The target is immunity protein 22 of a polymorphic toxin system from Burkholderia.

Target sequence: MEKANKVSVWVGKFTDDDDLTDYIENAYDENGDSFNQFRDDTGIDWFDDGFREADMLQPDLSLRENLVGFSWIDSFADVLILQLEAMRSADDNGLILLYNFQYENAESVRPASRVRFVGTFDFQT

Starting antibody Fv (heavy chain H: and light chain L:, each numbered sequentially; unprefixed residues belong to the target): VH: EVKLQQSGAELVKPGASVKLSCTASGFDSTFRYLHWVKQRPGQGLEWIGRINTRNGSTKYDPKFQGKATITVDMYSNIAYLRLTSLTSEDTAVYYCGRRQVMLPLDLWGAGTTVTVSS VL: DIELTQSPSSVPVTLGESVSISCRSSTSLQNPGGNNYLYWFLQRPGQSPQLLIYYASNLASGVSDRFSGSGSGTDFTLRISRVEAGDFGVYYCLQYSDDLVTFGSGTKLEIK

Co-folded model of the target and the binder:
């Protein structure tokens, strides 16, 4: 699943920034075991927190305007926008990116997952 | 080439406030996370905090809670650092820096010198 | 709270010599994937800091291979081979985890 120069992208519905943050952040129990709802929904065993970016989509901005400032975005924005236009619903208001990661579990996603997989794209640094 | 442009030097009196600015220039030069760093004369680097320039959310080192406020004008994409109740301990160079995935603080501004003098 | 302690605080070096600088973290910086969230910066006199090493051992773009980073967990080393005039300044280690940044105390490299 870790894969150089690949970025995997999801969309989902979130009430606000705090909801998105709670969804993607690791939490730890008393034994030091980690859990996180994004990981559970997608079936991802582990990902590098330093390679994750996520934000709410502002509804009065275009997709291109919403993507401004994500790491290395210039190298894959056009392809990502085409895919988002093809599959995003109006309710999808949050975006999650995992860099250096190729998602392989799309066919086994839980029906109750809060996120939908957009695609994996090549990025250049 | 992307550059971070910082506002000019400030000479201010104790008890006053100051507002420093940082903006990116260059094609595709906007950034989503911007950090502020303090360096007193002859001393090391201290992280102040960062802002998500899209939504204005901030995180601060506890040492700077109540001293520093980081904001952004989302229309102009100018980030600000406001320092209040200035004392001689606030005399320093203040840097802004960009974060990208894998490379935190890979791009720095030239710094803004703040001098607090009576 | 993570603390980064650098040693030595200052080291005099003759041009062409090699030198090592240490950074010790109060807690492990290694993630479950084996990457270490440890970075090295050089601040030359009168300049902004420059990123040298990311993830403990990877050279940043445009940085000379005379610089190398090593270590994992809590103990990290920056090595500078064949010191040149442009290498003098203050070296900082930095950790970046969970949106928090800590700088090390700094090591000043001085001409002997």
């Amino acid at each position: 699943m870790e894969k150089a120069n690949k970025v995997s992208v999801w969309v989902g519905k979130f009430t606000d920034d705090d909801d998105l943050t709670d969804y993607i952040e690791n939490a730890y129990d008393e034994n030091g075991d980690s859990f996180n709802q994004f990981r559970d929904d997608t079936g991802i065993d582990w990902f590098d927190d330093g390679f994750r970016e996520a934000d709410m989509l502002q509804p009065d901005l275009s997709l291109r305007e919403n993507l401004v400032g994500f790491s290395w975005i210039d190298s894959f924005a056009d392809v990502l926008i085409l895919q988002l236009e093809a599959m995003r619903s109006a309710d999808d208001n949050g975006l999650i990116l995992l860099y250096n990661f190729q998602y392989e579990n799309a066919e086994s996603v839980r029906p109750a997952s809060r996120v939908r997989f957009v695609g994996t794209f090549d990025f250049q640094t | 080439e992307v550059k971070l442009q910082q506002s000019g030097a400030e000479l201010v009196k104790p008890g006053a406030s100051v507002k420093l600015s940082c903006t990116a220039s260059g094609f595709d030069s906007t950034f989503r996370y911007l950090h502020w760093v303090k360096q007193r004369p002859g001393q090391g680097l201290e992280w102040i905090g960062r802002i998500n320039t899209r939504n204005g959310s901030t995180k601060y080192d506890p040492k700077f809670q109540g001293k520093a406020t980081i904001t952004v004008d989302m229309y102009s994409n100018i980030a600000y650092l406001r320092l209040t109740s200035l004392t001689s301990e606030d005399t320093a160079v203040y840097y802004c820096g960009r974060r990208q995935v894998m490379l935190p603080l890979d791009l720095w501004g030239a710094g803004t010198t703040v001098t607090v003098s009576s | 709270d993570i603390e980064l302690t650098q040693s030595p605080s200052s080291v005099p070096v003759t041009l062409g010599e090699s030198v090592s600088i240490s950074c010790r973290s109060s807690t492990s910086l290694q993630n479950p994937g084996g990457n270490n969230y440890l970075y090295w910066f050089l601040q030359r006199p009168g300049q902004s800091p420059q990123l040298l090493i990311y993830y403990a051992s990877n050279l940043a773009s445009g940085v000379s291979d005379r610089f190398s980073g090593s270590g994992s967990g809590t103990d990290f080393t920056l090595r500078i081979s064949r010191v040149e005039a442009g290498d003098f300044g203050v070296y900082y280690c930095l950790q970046y985890s969970d949106d928090l940044v800590t700088f090390g105390s700094g090591t000043k490299l001085e001409i002997k």

Every structure and outcome here comes from a computer prediction, and none from a laboratory measurement.

## Variant 1: H:T30F

In CDR-H1, the small side chain of H:T30 rests against V68 in a target loop. Mutating it to phenylalanine leaves computed binding about the same. The ring lies against V68 just as the threonine does, so the extra hydrophobic surface seems to find little more to cover. The starting design remains the current lead.

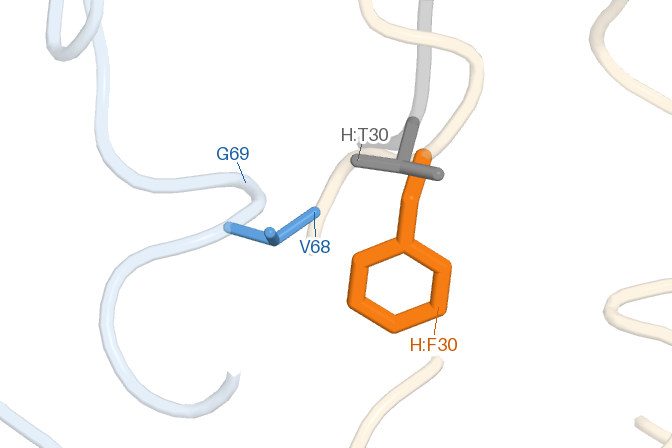
H:T30F beside V68 and G69, with the old side chain in gray, the new one in orange and target residues in blue. Dashes in these pictures mark polar contacts in a single prediction; the description keeps to bonds found in a majority of the models.

## Variant 2: H:Q100Y

H:Q100, in CDR-H3, lies against the target's W72. With tyrosine in its place, the variant is predicted to bind worse. H:Y100 touches both S71 and W72, but H:T30 loses its contact with V68. The bulkier ring may be accommodated at the expense of the fit nearby, and it is not kept.

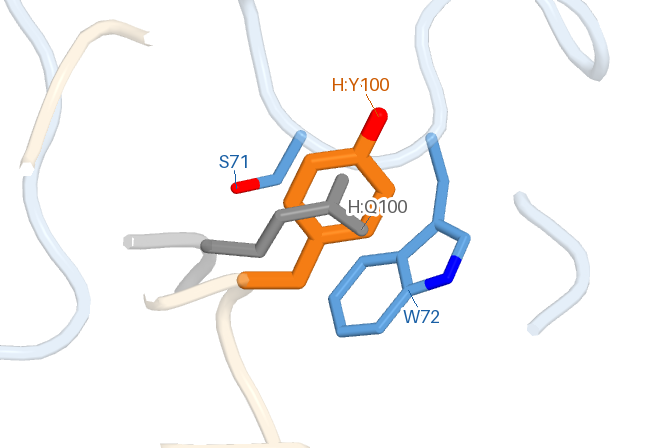
H:Q100Y with target residues S71 and W72.

## Variant 3: L:G33D

This mutation puts an aspartate in CDR-L1, where L:G33 only grazes W46. Computed binding goes down. The new side chain makes fuller contact with W46, but it also brings a negative charge near the target's E2. Repulsion may contribute, as may the loss of glycine's backbone freedom. The current lead keeps its glycine.

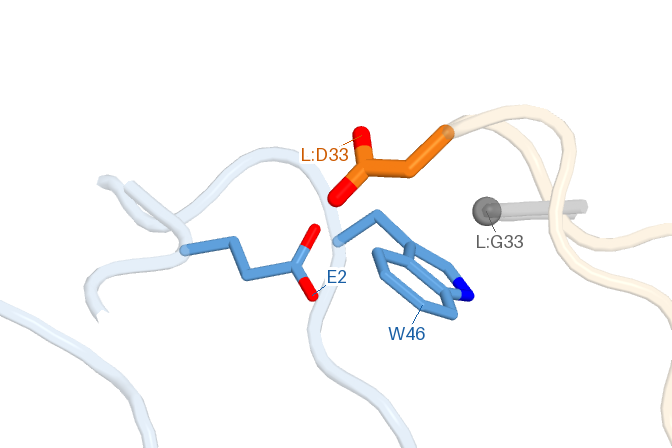
L:G33D with target residues E2 and W46.

## Variant 4: H:R32E

H:R32 in CDR-H1 forms a salt bridge with D55, hydrogen-bonds to the backbone of N66 and V68, and lies against D55, G69 and F70. Reversing its charge with glutamate is predicted to weaken binding. The variant cannot be placed reliably on the target, so its contacts are unknown. A carboxylate would likely repel D55 and could not donate hydrogen bonds to backbone carbonyls as arginine does. The arginine stays.

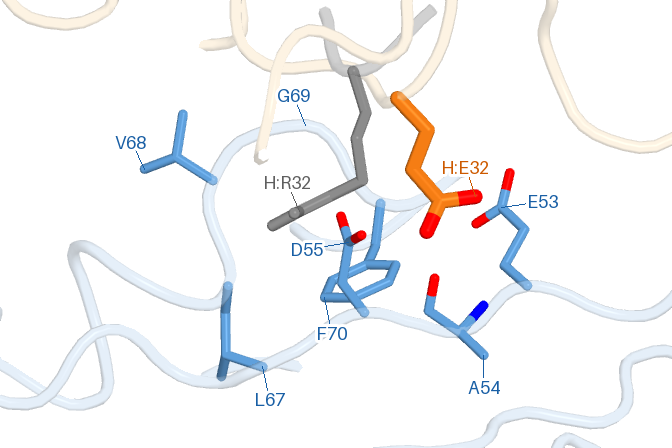
H:R32E, laid onto the earlier design's pose, with target residues E53, A54, D55, L67, V68, G69 and F70.

## Variant 5: H:T30F, H:R99Y and L:P32D

Three loops change together. H:T30 contacts V68, H:R99 in CDR-H3 brushes G50 and R52, and L:P32 in CDR-L1 sits against W46. The combination outperforms the current lead in silico and replaces it, carrying all three mutations forward.

The new contacts are modest: H:F30 grazes V68 and G69, H:Y99 grazes G50, and L:D32 remains against W46. Elsewhere, L:D98 is no longer near the similarly charged D49. Relief of that repulsion could help, as could removing an arginine from the vicinity of R52. H:T30F makes little difference alone, which points toward the other two mutations, but neither can be credited individually.

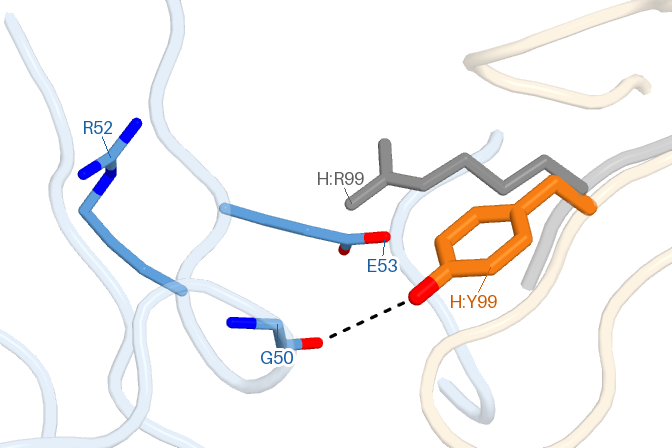
H:R99Y with target residues G50, R52 and E53.

## Variant 6: H:Y99L, H:L103D and L:G33Y

In the current lead, H:Y99 lightly touches G50, H:L103 of CDR-H3 leans on W72, and L:G33 skims W46. Changing them to leucine, aspartate and tyrosine, respectively, is predicted to weaken binding greatly. No dependable binding geometry emerges. A charge beside the W72 ring and a large side chain in place of glycine are both plausible liabilities, though their effects cannot be separated from that of H:Y99L. All three are discarded.

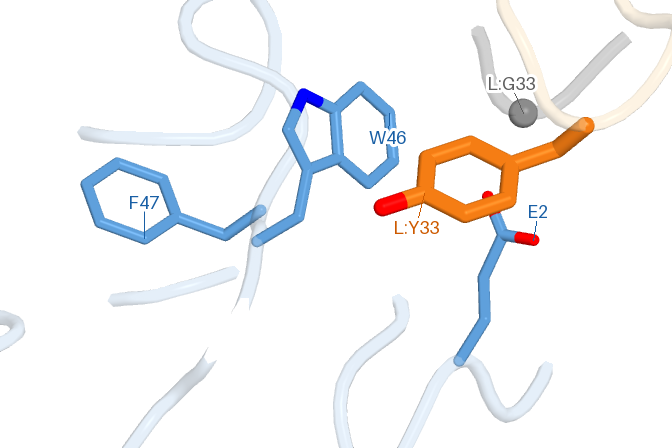
L:G33Y, laid onto the earlier design's pose, with target residues E2, W46 and F47.

## Variant 7: H:F31L, H:L103V and L:N35Y

H:F31 in CDR-H1 has a marginal contact with G69, H:L103 contacts W72, and L:N35 in CDR-L1 sits at the fringe of E2, D48 and F51. With the first two shortened and the third made aromatic, the variant ranks lower.

H:L31 makes no consistent contact, H:V103 still reaches W72, and L:Y35 lies against E2 and F51 but no longer touches D48. H:F30 also settles against V68, and H:R54 against N66. These added contacts do not explain the decline, and the current lead is unchanged.

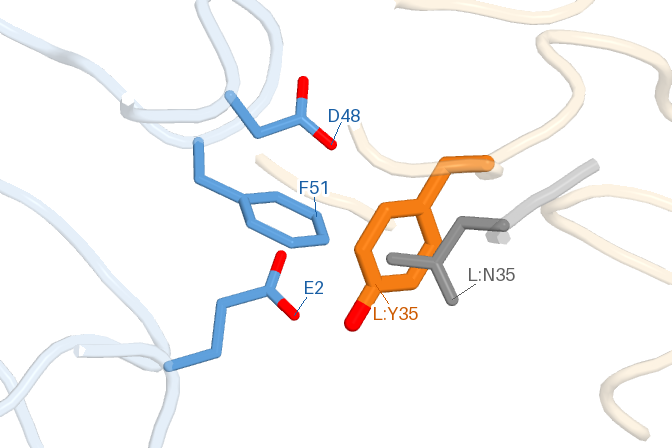
L:N35Y with target residues E2, D48 and F51.

## Variant 8: H:Y99S, H:V101R and L:G33W

H:V101 of CDR-H3 nestles among the target's F51, E53, S71 and Y99, while its backbone hydrogen-bonds to S71 and W72. It becomes arginine, alongside mutations at H:Y99 and L:G33, which lightly touch G50 and W46, respectively. The variant underperforms in silico and is dropped.

The binder shifts on the target. H:R101 forms a salt bridge with D55, hydrogen-bonds to the backbone of A54 and G69, and contacts E53 and F70. H:M102 takes over contacts with S71 and W72, L:W33 lies against W46 and hydrogen-bonds to D49, and H:S99 loses touch with the target. Meanwhile, H:R32 no longer rests against D55, G69 and F70. The new arginine may be competing for a site that the existing one already serves, although any of the three mutations could contribute.

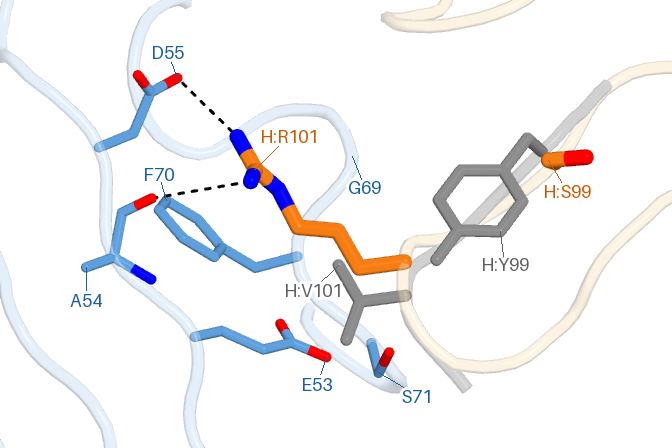
H:V101R and H:Y99S, with the old binder laid onto the new pose, beside target residues E53, A54, D55, G69, F70 and S71.

## Variant 9: H:R54H

From CDR-H2, H:R54 hydrogen-bonds to the backbone of E65 and V68. When histidine replaces it, computed binding goes up. H:H54 gives up those bonds and lies against Q58 instead, while H:Q100 loses a contact with S71. The contacts alone do not account for the gain, but a compact ring may fit here with less loss of flexibility than a long arginine. This variant becomes the current lead.

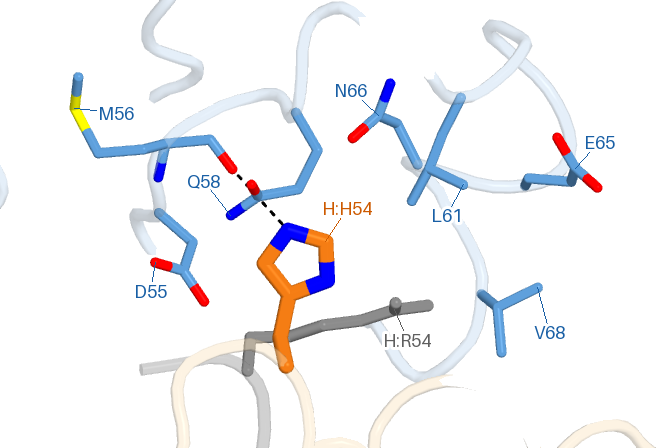
H:R54H with target residues D55, M56, Q58, L61, E65, N66 and V68.

## Variant 10: H:M102P

H:M102 in CDR-H3 lies against the ring of F51. The proline variant is predicted to bind better and takes over as the current lead.

H:P102 preserves the F51 contact, and its neighbours adjust. H:Y99 gains a hydrogen bond to the G50 backbone, H:Q100 regains S71, and the H:V101 backbone gains a hydrogen bond to W72. Contacts of H:S29 with V68 and of H:L103 with W72 are lost. Because proline restricts backbone rotation, it probably holds the loop in a shape that suits this surface.

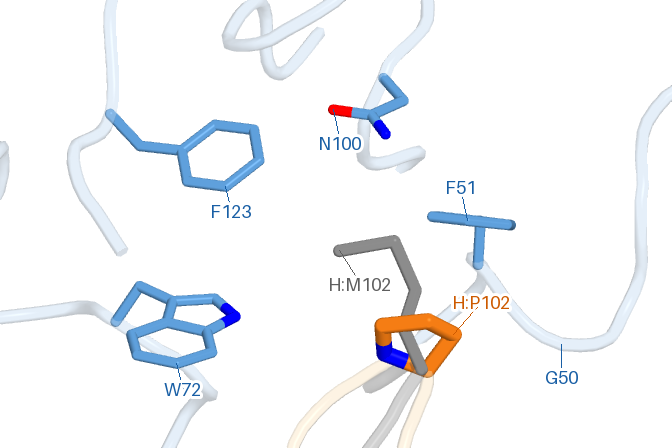
H:M102P with target residues G50, F51, W72, N100 and F123.

## Variant 11: H:D28T, H:L103Y and L:D98E

These mutations fall in CDR-H1, CDR-H3 and CDR-L3, at residues that have no persistent target contact in the current lead. The variant ranks about level with it. H:T28 brushes D74, H:Y103 reaches W72, and L:E98 stays clear of the target. The positions seem peripheral, though opposing effects could also cancel. None of the mutations is carried forward.

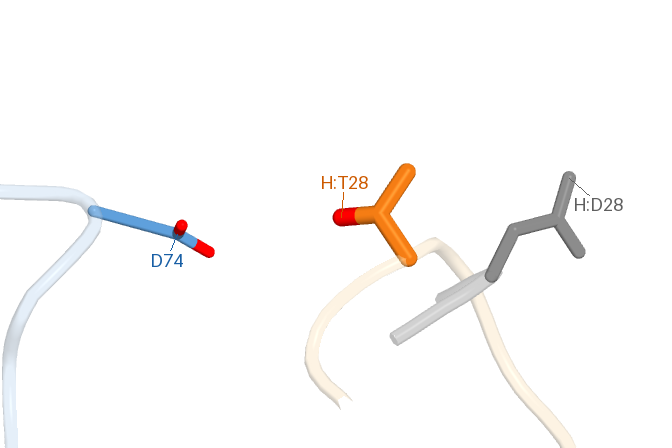
H:D28T with target residue D74.

## Variant 12: L:G33S

L:G33, still just skimming W46, is changed to serine with no accompanying mutation. The result is predicted to bind worse, even though L:S33 makes fuller contact with W46. Serine is small and uncharged, so repulsion from E2 cannot be a general explanation at this position. More likely, the loop favors a backbone shape or close approach that suits glycine, which is retained.

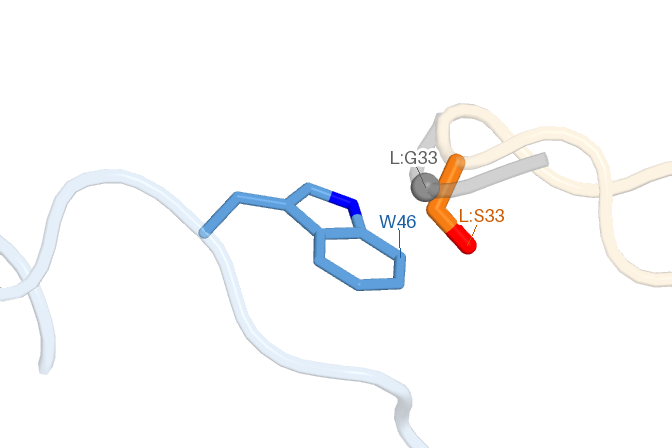
L:G33S with target residue W46.

## Variant 13: H:N52Y, H:N55D and H:V101A

In CDR-H2, H:N52 hydrogen-bonds to D55, and H:N55 to both D17 and D55. H:V101 occupies its site among the target's F51, E53, S71 and Y99. With all three mutated, computed binding goes down sharply, and the position of the binder becomes uncertain.

Each mutation has a plausible cost. Tyrosine may be too large to keep the bond to D55, aspartate replaces a hydrogen-bond donor with a negative charge beside two carboxylates, and alanine fills less space than valine. Their shares are unknown, and the current lead stands.

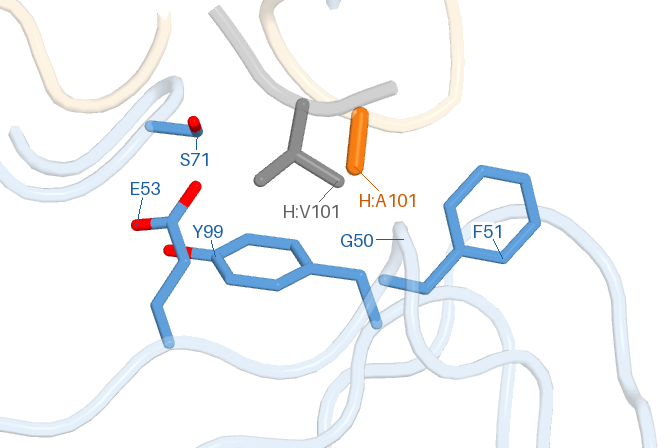
H:V101A with target residues G50, F51, E53, S71 and Y99.

## Variant 14: H:N52H, H:Q100K and H:P102L

Here the original residues are H:N52, bonded to D55, H:Q100, against S71 and W72, and H:P102, against F51. Their joint replacement ranks lower and is not adopted.

All three new residues keep those contacts. H:K100 adds hydrogen bonds to the backbone of G69 and F70, H:L102 also reaches N100 and F123, and H:F30 and H:L103 engage V68 and W72, respectively. However, H:D28 approaches the negative D74, H:H54 leaves N66, L:N31 leaves W46, and L:Y55 loses its hydrogen bond to D48. Losing the proline's constraint may disturb the wider fit, but this variant does not isolate that effect.

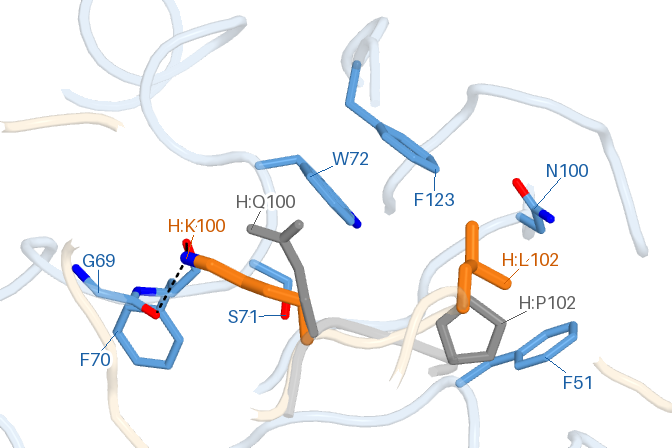
H:Q100K and H:P102L with target residues F51, G69, F70, S71, W72, N100 and F123.

## The final design and the target's preferences

The best design is variant 10, which carries H:T30F, H:R54H, H:R99Y, H:M102P and L:P32D. It is predicted to bind far better than the starting design, and its interface is modelled with confidence.

Final sequence: VH: EVKLQQSGAELVKPGASVKLSCTASGFDSFFRYLHWVKQRPGQGLEWIGRINTHNGSTKYDPKFQGKATITVDMYSNIAYLRLTSLTSEDTAVYYCGRYQVPLPLDLWGAGTTVTVSS VL: DIELTQSPSSVPVTLGESVSISCRSSTSLQNDGGNNYLYWFLQRPGQSPQLLIYYASNLASGVSDRFSGSGSGTDFTLRISRVEAGDFGVYYCLQYSDDLVTFGSGTKLEIK

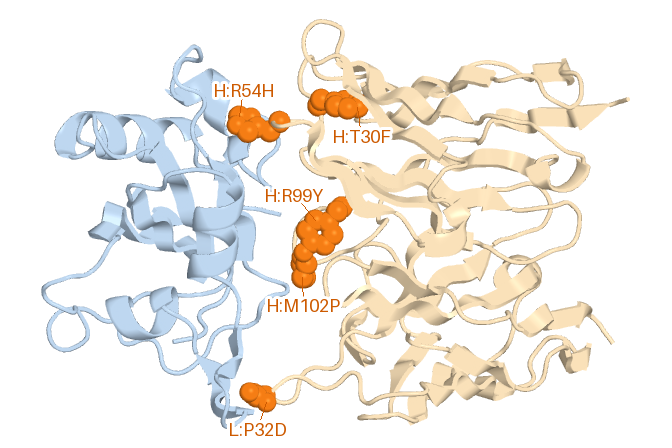
The whole final complex, with the target in pale blue, the binder in pale orange and the side chains that differ from the start as orange spheres.

The predictions favor hydrogen-bond donors facing the target's aspartates. H:R32 pairs with D55 and bonds to the backbone of N66, V68 and G69, while H:N52 and H:N55 also bond to D55, the latter reaching D17 as well. Nearby, histidine is preferred to arginine at H:54, where it contacts D55, Q58 and N66 and bonds to the M56 backbone. On the light chain, L:N31, L:N35, L:Y37 and L:Y55 all hydrogen-bond to D48, and L:N31 and L:D32 lie against W46.

Around F51, S71 and W72, the predictions favor a compact, constrained CDR-H3: glutamine at H:100, valine at H:101 with its backbone bonded to S71 and W72, and proline at H:102 against F51. H:Y99 adds a bond to the G50 backbone. The support for H:V101, H:Y99 and the CDR-H2 asparagines is less direct, since they change only in combination with other residues.

The changes to avoid, by these predictions, are a negative charge at H:32, an aromatic ring as bulky as tyrosine at H:100, any side chain at L:33, and probably new acidic residues beside D17 and D55. Extra contacts alone are a poor guide, because several variants gain them and still rank lower.